Side-chain edits in a minibinder for DegU

Our target is the transcriptional regulatory protein DegU from Actinomycetes, with this sequence: MGPINVAVVDDQPLVASAFEMLLADEPDFRVLTGGRTGRDAVRLCREQPVDVLLLDIRMPEMDGVAATREIVRAGPRPRVIVLTTFNVDSYVVEAVSAGAAGFLLKDCEPHELPAAIRAVHAGGAVISPTATTHLFDAYRRGGATPDQPPAGAHRTLSGLSPRELDVLGLIAIGHTNSEVAERLCIAETTVKTHVRNLLTKLGCRDRVALVVLAHAAGLVR

We start from this 63-residue minibinder: GLSPPERRLLRHKAEKAWLVMEVLRLYLEADANPEGEGAEEKKRMIEERIVRIGEKYAALAAQ

Here is the predicted structure of the unmutated complex.
């Protein structure tokens, strides 16, 4: 198992340096050369073997949503974690639609950063608790939606098997497929099948949408 | 179990991480309020502080 190749792109050099400094201490990470713009993000993902990209949402020239969309459209790697401030804006909903795998606040707890990278690399989705509240509010106000759970979202959840509900609950609190498999004593391939079924049954485009829906439906306390 | 040197390195890593995130939080607060009294001076002081944190823990890691 090789290291997880991580890059940070943020137009504020201090923010990028702080994150890179923290990540450099992790023995399983390799911190690659980052950038300061969305165009830098697209270019470095093309030129370097990035596994997980930490990407600022507001940047000059090309914002983080546009960059996320281009990066995700080009392939399954890297997985993109959007960095945001406590003043979450309308870009968050668009970033979900563009395929972001996770969301972190720039002032998150120190342990959250490497944990999120590992979880996202392993196929999980990660949303910090504060970002979840803002994301839920933004989702409710409109913007780009997956083909919406309307007022009947509870009825959709009632169509889930007990195991599907167990999987959804664990995903919603940030567990990877491997962690879900271990917790439920099933094969990881079985978890992947459940996730695929959840996406179909709930009308969600991706894992982040599952997390948002689970929180909106009150599945996570 | 961890050896004494390994335990000491882990403690320094945790200390560094806490300090860096505290400093970053202060920086982001100052940046969000750029017209606040002394905001630019606060950001400058914060920038100096994070450089010193990096230097301190780089020196400890070289031991």
């Amino acid at each position: 198992m090789g290291p997880i190749n991580v890059a940070v792109v943020d137009d504020q050099p201090l923010v990028a340096s702080a994150f890179e400094m923290l990540l450099a201490d992790e023995p399983d990470f390799r911190v690659l050369t980052g950038g300061r713009t969305g165009r830098d993000a697209v270019r470095l993902c093309r030129e370097q073997p990035v596994d997980v990209l930490l990407l600022d949402i507001r940047m000059p020239e090309m914002d983080g949503v546009a960059a996320t969309r281009e990066i995700v459209r080009a392939g399954p790697r890297p997985r993109v974690i959007v960095l945001t401030t406590f003043n979450v804006d309308s870009y968050v909903v668009e970033a979900v639609s563009a395929g972001a795998a996770g969301f972190l606040l720039k002032d998150c707890e120190p342990h959250e950063l490497p944990a999120a990278i590992r979880a996202v690399h392993a196929g999980g989705a990660v949303i910090s608790p504060t970002a979840t509240t803002h994301l839920f509010d933004a989702y409710r106000r409109g913007g780009a939606t997956p083909d919406q759970p309307p007022a009947g979202a509870h009825r959709t959840l009632s169509g889930l098997s007990p195991r599907e509900l167990d999987v959804l609950g664990l995903i919603a609190i940030g567990h990877t497929n491997s962690e879900v498999a271990e917790r439920l004593c099933i094969a990881e391939t079985t978890v992947k099948t459940h996730v695929r079924n959840l996406l179909t049954k709930l009308g969600c485009r991706d894992r982040v949408a599952l997390v948002v829906l689970a929180h909106a439906a009150g599945l996570v306390r | 179990g961890l050896s004494p040197p390994e335990r000491r390195l882990l403690r320094h890593k945790a200390e560094k991480a806490w300090l860096v995130m505290e400093v970053l939080r202060l920086y982001l607060e100052a940046d969000a309020n750029p017209e606040g009294e002394g905001a630019e001076e606060k950001k400058r002081m914060i920038e100096e502080r994070i450089v010193r944190i990096g230097e301190k823990y780089a020196a400890l890691a070289a031991q």

The site centres on a helical stretch of the target, where Leu14, Val15, Ala18, Phe19, Met21 and Leu22 form a hydrophobic surface. Gln12 lies at one end, and the acidic Asp25 and Glu26 at the other. Alongside runs a target loop, Lys106 to Glu109, leading into Pro110. The binder lays its first helix across this site, with a smaller contribution from its second.

All the structures and outcomes here are computed by a model, and none has been tested experimentally. Each mutant is made from, and compared with, the best design so far, which we call the incumbent.

1. We begin with A17F and D31V, both in the binder's first helix. Ala17 rests against the target's Pro110, and Asp31 forms a hydrogen bond with the target's Gln12. Predicted affinity is much lower, so we keep the starting design. The mutant cannot be placed reliably on the target. A phenyl ring may be too bulky for the space beside Pro110, and valine cannot make the hydrogen bond, but we cannot separate the two effects.

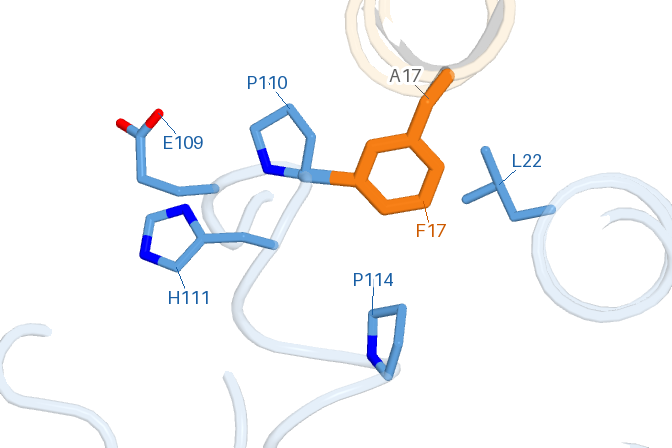
The A17F edit near target Leu22, Glu109 and Pro110, with the old side chain in gray, the new one in orange and target residues in blue. These views use one predicted model apiece and draw its polar contacts as dashes; only those that persist from model to model count as bonds in the text.

2. M21I changes the binder's Met21, which reaches from the middle of the first helix to the target's Leu22, Asp107, Cys108 and Pro110. The modelled interface deteriorates sharply, and the edit is dropped. With no dependable structure to inspect, we can only infer that a long, flexible methionine fits between the target's helix and loop in a way that a branched side chain cannot.

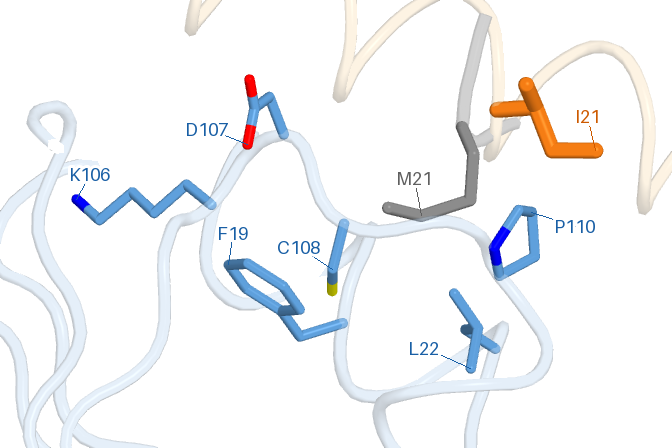
The M21I edit with target Phe19, Leu22, Asp107, Cys108 and Pro110.

3. K13H takes us to the acidic end of the site, where the binder's Lys13 lies against target Asp25 and forms a salt bridge with target Glu26. This mutant is a poorer predicted binder, and lysine stays. Its placement is uncertain, but histidine is shorter and mostly uncharged at neutral pH, so it probably cannot maintain that ion pair.

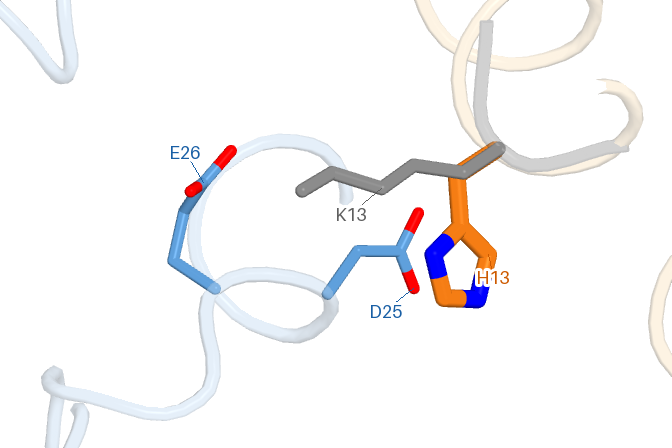
The K13H edit beside target Asp25 and Glu26.

4. Further along the first helix, L28V replaces a leucine that leans on Lys106 and Asp107 in the target's loop. Computed binding goes down a long way, and the incumbent stands. No convincing complex emerges. Valine is still hydrophobic, but it may be too short to reach the loop, and it is also less comfortable in a helix.

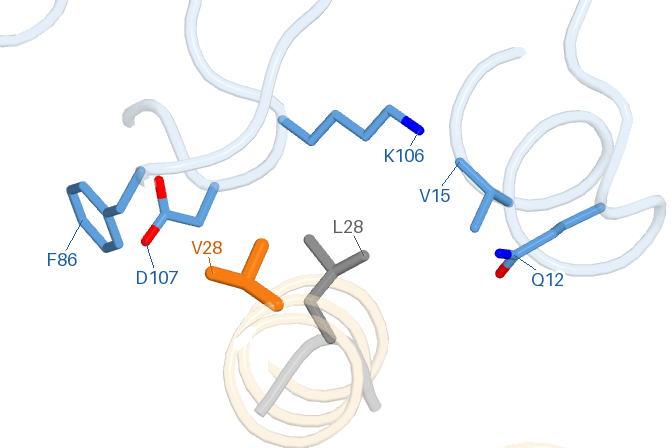
The L28V edit among target Gln12, Val15, Lys106 and Asp107.

5. Y27F removes the hydroxyl from the binder's Tyr27, a first-helix residue that touches target Leu14. Predicted affinity is essentially unchanged, so we retain tyrosine. The phenylalanine contacts the target's Gln12, Leu14 and Val15. This suggests that the ring does the useful work here and the hydroxyl adds little.

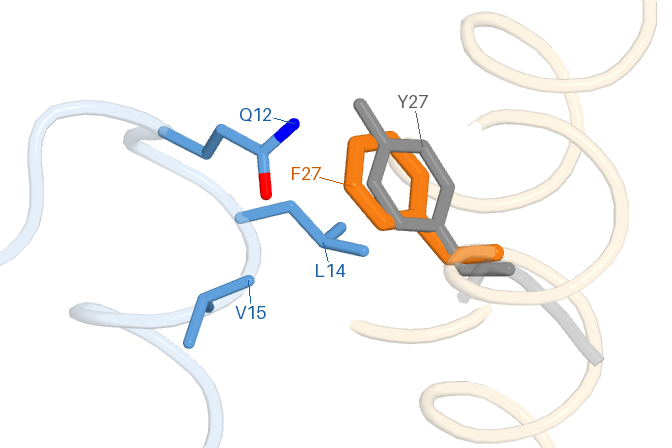
The Y27F edit with target Gln12, Leu14 and Val15.

6. M21L and L24Y come together at the centre of the interface. The binder's Met21 spans target Leu22 and the loop leading to Pro110, while its Leu24 covers target Val15 and Phe19. The pair is expected to hurt badly, and neither edit is kept. The model finds no trustworthy bound arrangement. Leucine may lack methionine's reach, tyrosine may crowd the hydrophobic surface, or both may be true.

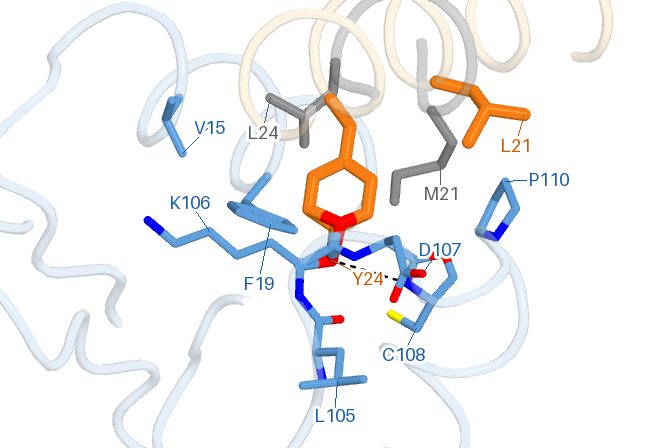
The L24Y and M21L edits with target Val15, Phe19, Lys106, Asp107, Cys108 and Pro110.

7. K16R and R25N alter two basic residues of the first helix. Lys16 touches target Met21 and forms a salt bridge with target Asp25, and Arg25 lies against target Asp107. The result is a far poorer predicted binder, with no well-defined position on the target, and we set it aside. Asparagine gives up length and charge beside an acidic loop, which is a plausible cause. Arginine at position 16 keeps the charge but changes its geometry, so it could contribute too.

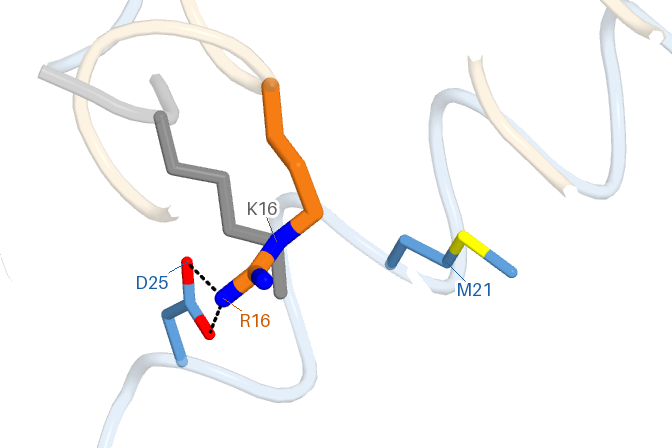
The K16R edit beside target Met21 and Asp25.

8. L28D puts an aspartate where the binder's Leu28 meets target Lys106 and Asp107. Predicted affinity is far lower, and leucine remains. The new contacts cannot be read with any confidence. A carboxylate might in principle pair with Lys106, but the loss of nonpolar bulk and repulsion from Asp107 probably count for more.

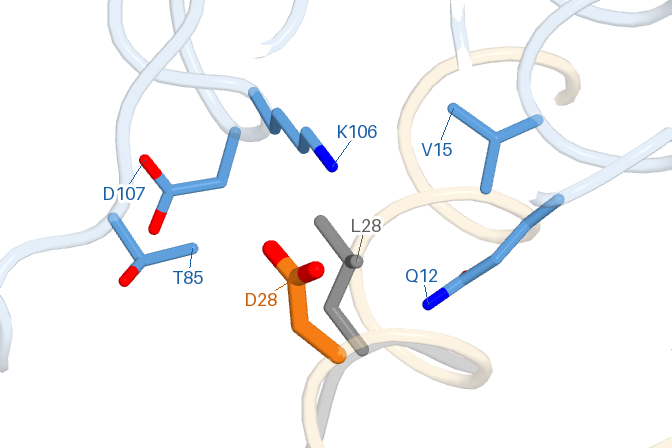
The L28D edit near target Gln12, Val15, Lys106 and Asp107.

9. L28F exchanges that same leucine, on target Lys106 and Asp107, for an aromatic residue. Computed binding holds about level, so the incumbent is unchanged. Phe28 keeps both loop contacts and adds target Val15, which also gains a contact with the binder's Tyr27 and loses one with its Leu24. Taken with valine and aspartate, this suggests that position 28 needs a hydrophobic side chain of at least leucine's size.

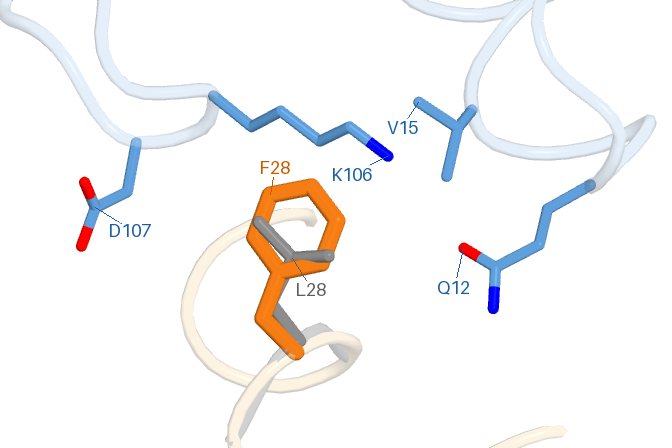
The L28F edit with target Gln12, Val15, Lys106 and Asp107.

10. I50L moves us to the binder's second helix, where Ile50 sits on target Leu14 and Ala18. The modelled interface improves greatly, and this mutant becomes the incumbent. Leu50 keeps both contacts and also reaches the target's Met21. In the first helix, Val20 now touches that methionine too, and Tyr27 picks up target Val15. Leucine and isoleucine are isomers, so the likely explanation is shape: branching one carbon further out seems to fit this surface more closely, and it also suits a helix.

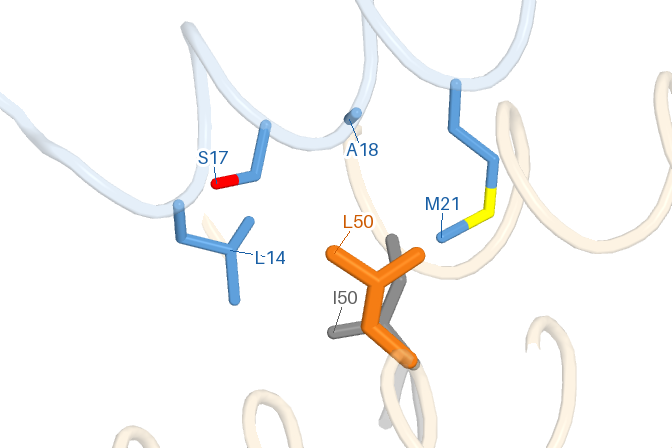
The I50L edit with target Leu14, Ser17, Ala18 and Met21.

11. R25D reverses a charge in the first helix. In our new incumbent, the binder's Arg25 lies along target Asp107 and donates a hydrogen bond to the backbone of target Cys108. Computed binding goes down steeply, so arginine stays. We get no reliable complex, but aspartate would probably lose that reach and be repelled by the target's Asp107 and Glu109. The earlier mutant containing R25N is consistent with this reading.

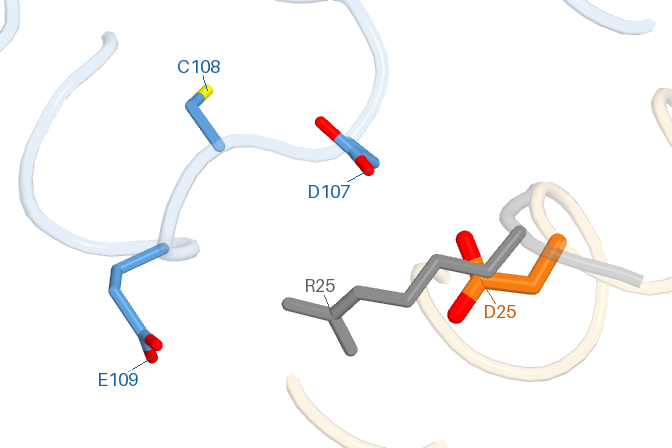
The R25D edit beside target Asp107, Cys108 and Glu109.

12. L24V shortens the binder's Leu24, which rests on target Val15 and Phe19. Predicted affinity is higher, and we carry the edit forward with I50L. Val24 itself only grazes the target's Ala18, Phe19 and Lys106. Around it, binder Met21 gains target Phe19 and binder Val23 gains target Leu14, while the recently added contacts of binder Val20 and Tyr27 disappear. Perhaps a smaller residue lets the helix settle differently, so that its neighbours fit better.

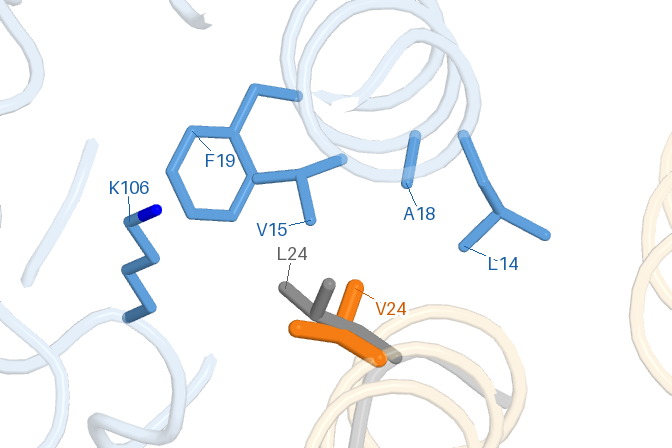
The L24V edit among target Leu14, Val15, Ala18, Phe19 and Lys106.

13. W18E and G36V are made together. The binder's Trp18, in the first helix, now just brushes target Pro110, and its Gly36 lies in a loop with no lasting target contact. This mutant is a better predicted binder, and both edits join the incumbent. Glu18 lies against Pro110, although it brings a negative charge close to target Glu109, and Val36 remains off the interface. These contacts do not explain the gain, and we cannot credit either edit alone.

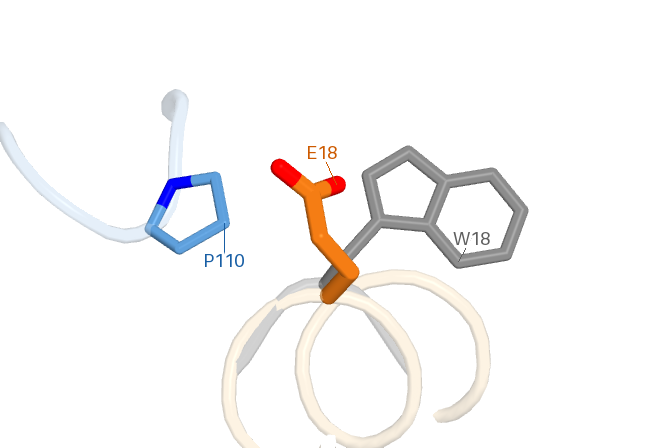
The W18E edit beside target Pro110.

14. P5R replaces a proline near the start of the binder's first helix, which has no consistent contact with the target. The edit is expected neither to help nor to hurt, and is not adopted. Arg5 finds no steady partner on the target either. The hydrogen bond from binder Arg25 to the backbone of target Cys108 is lost, which hints that the arginine's value lies more in its charge and packing.

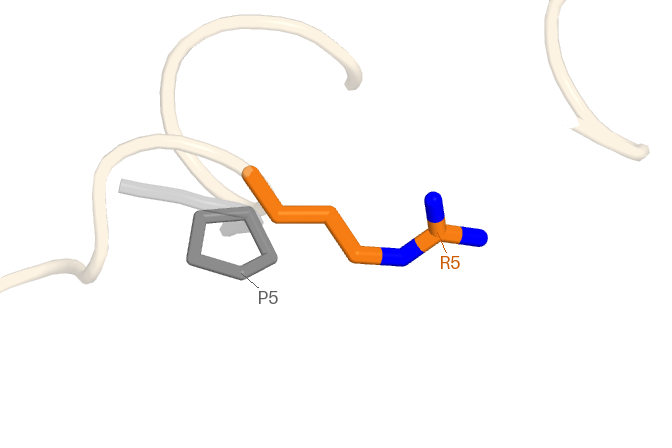
The P5R edit, with no target residue near enough to be drawn.

15. D31E adds one methylene to the binder's Asp31, the first-helix residue that hydrogen bonds to target Gln12. Predicted affinity stays about the same, and we keep aspartate. Glu31 makes only glancing contact with Gln12, so that hydrogen bond seems to contribute little.

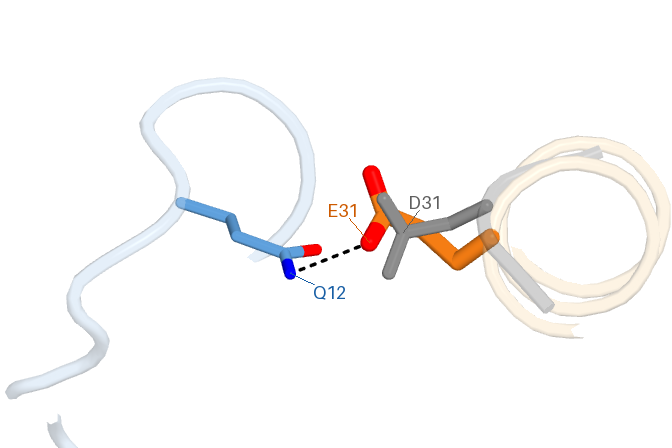
The D31E edit beside target Gln12.

The best design of the series carries W18E, L24V, G36V and I50L. It is a far better predicted binder than the start, and its interface is modelled with confidence.

Here is its sequence: GLSPPERRLLRHKAEKAELVMEVVRLYLEADANPEVEGAEEKKRMIEERLVRIGEKYAALAAQ

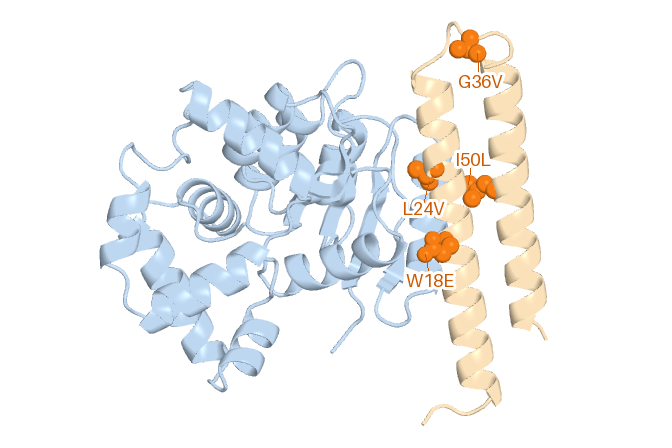
The whole final complex, with the target in pale blue, the binder in pale orange and the side chains changed by W18E, L24V, G36V and I50L as orange spheres.

So what does this target want from a binder? The predictions favor a hydrophobic centre of closely matched shape, with the binder's Val20, Met21, Val23 and Leu50 covering the target's helical surface. On the binder, they favor flexible methionine at position 21, leucine over isoleucine at 50, and valine over leucine at 24. Position 28 accepts leucine or phenylalanine, and position 27 accepts tyrosine or phenylalanine. Around that centre, they favor long, positive side chains facing the target's acids: Lys13 at Glu26, Arg25 at Asp107 and, though it is never edited alone, Lys16 at Asp25.

The predictions argue against isoleucine at binder position 21, valine or aspartate at 28, histidine at 13 and aspartate at 25. They also disfavor A17F with D31V, M21L with L24Y, and K16R with R25N, while favoring W18E with G36V, but those judgments apply only to the pairs. Arginine at position 5 and glutamate at 31 make little difference to computed binding.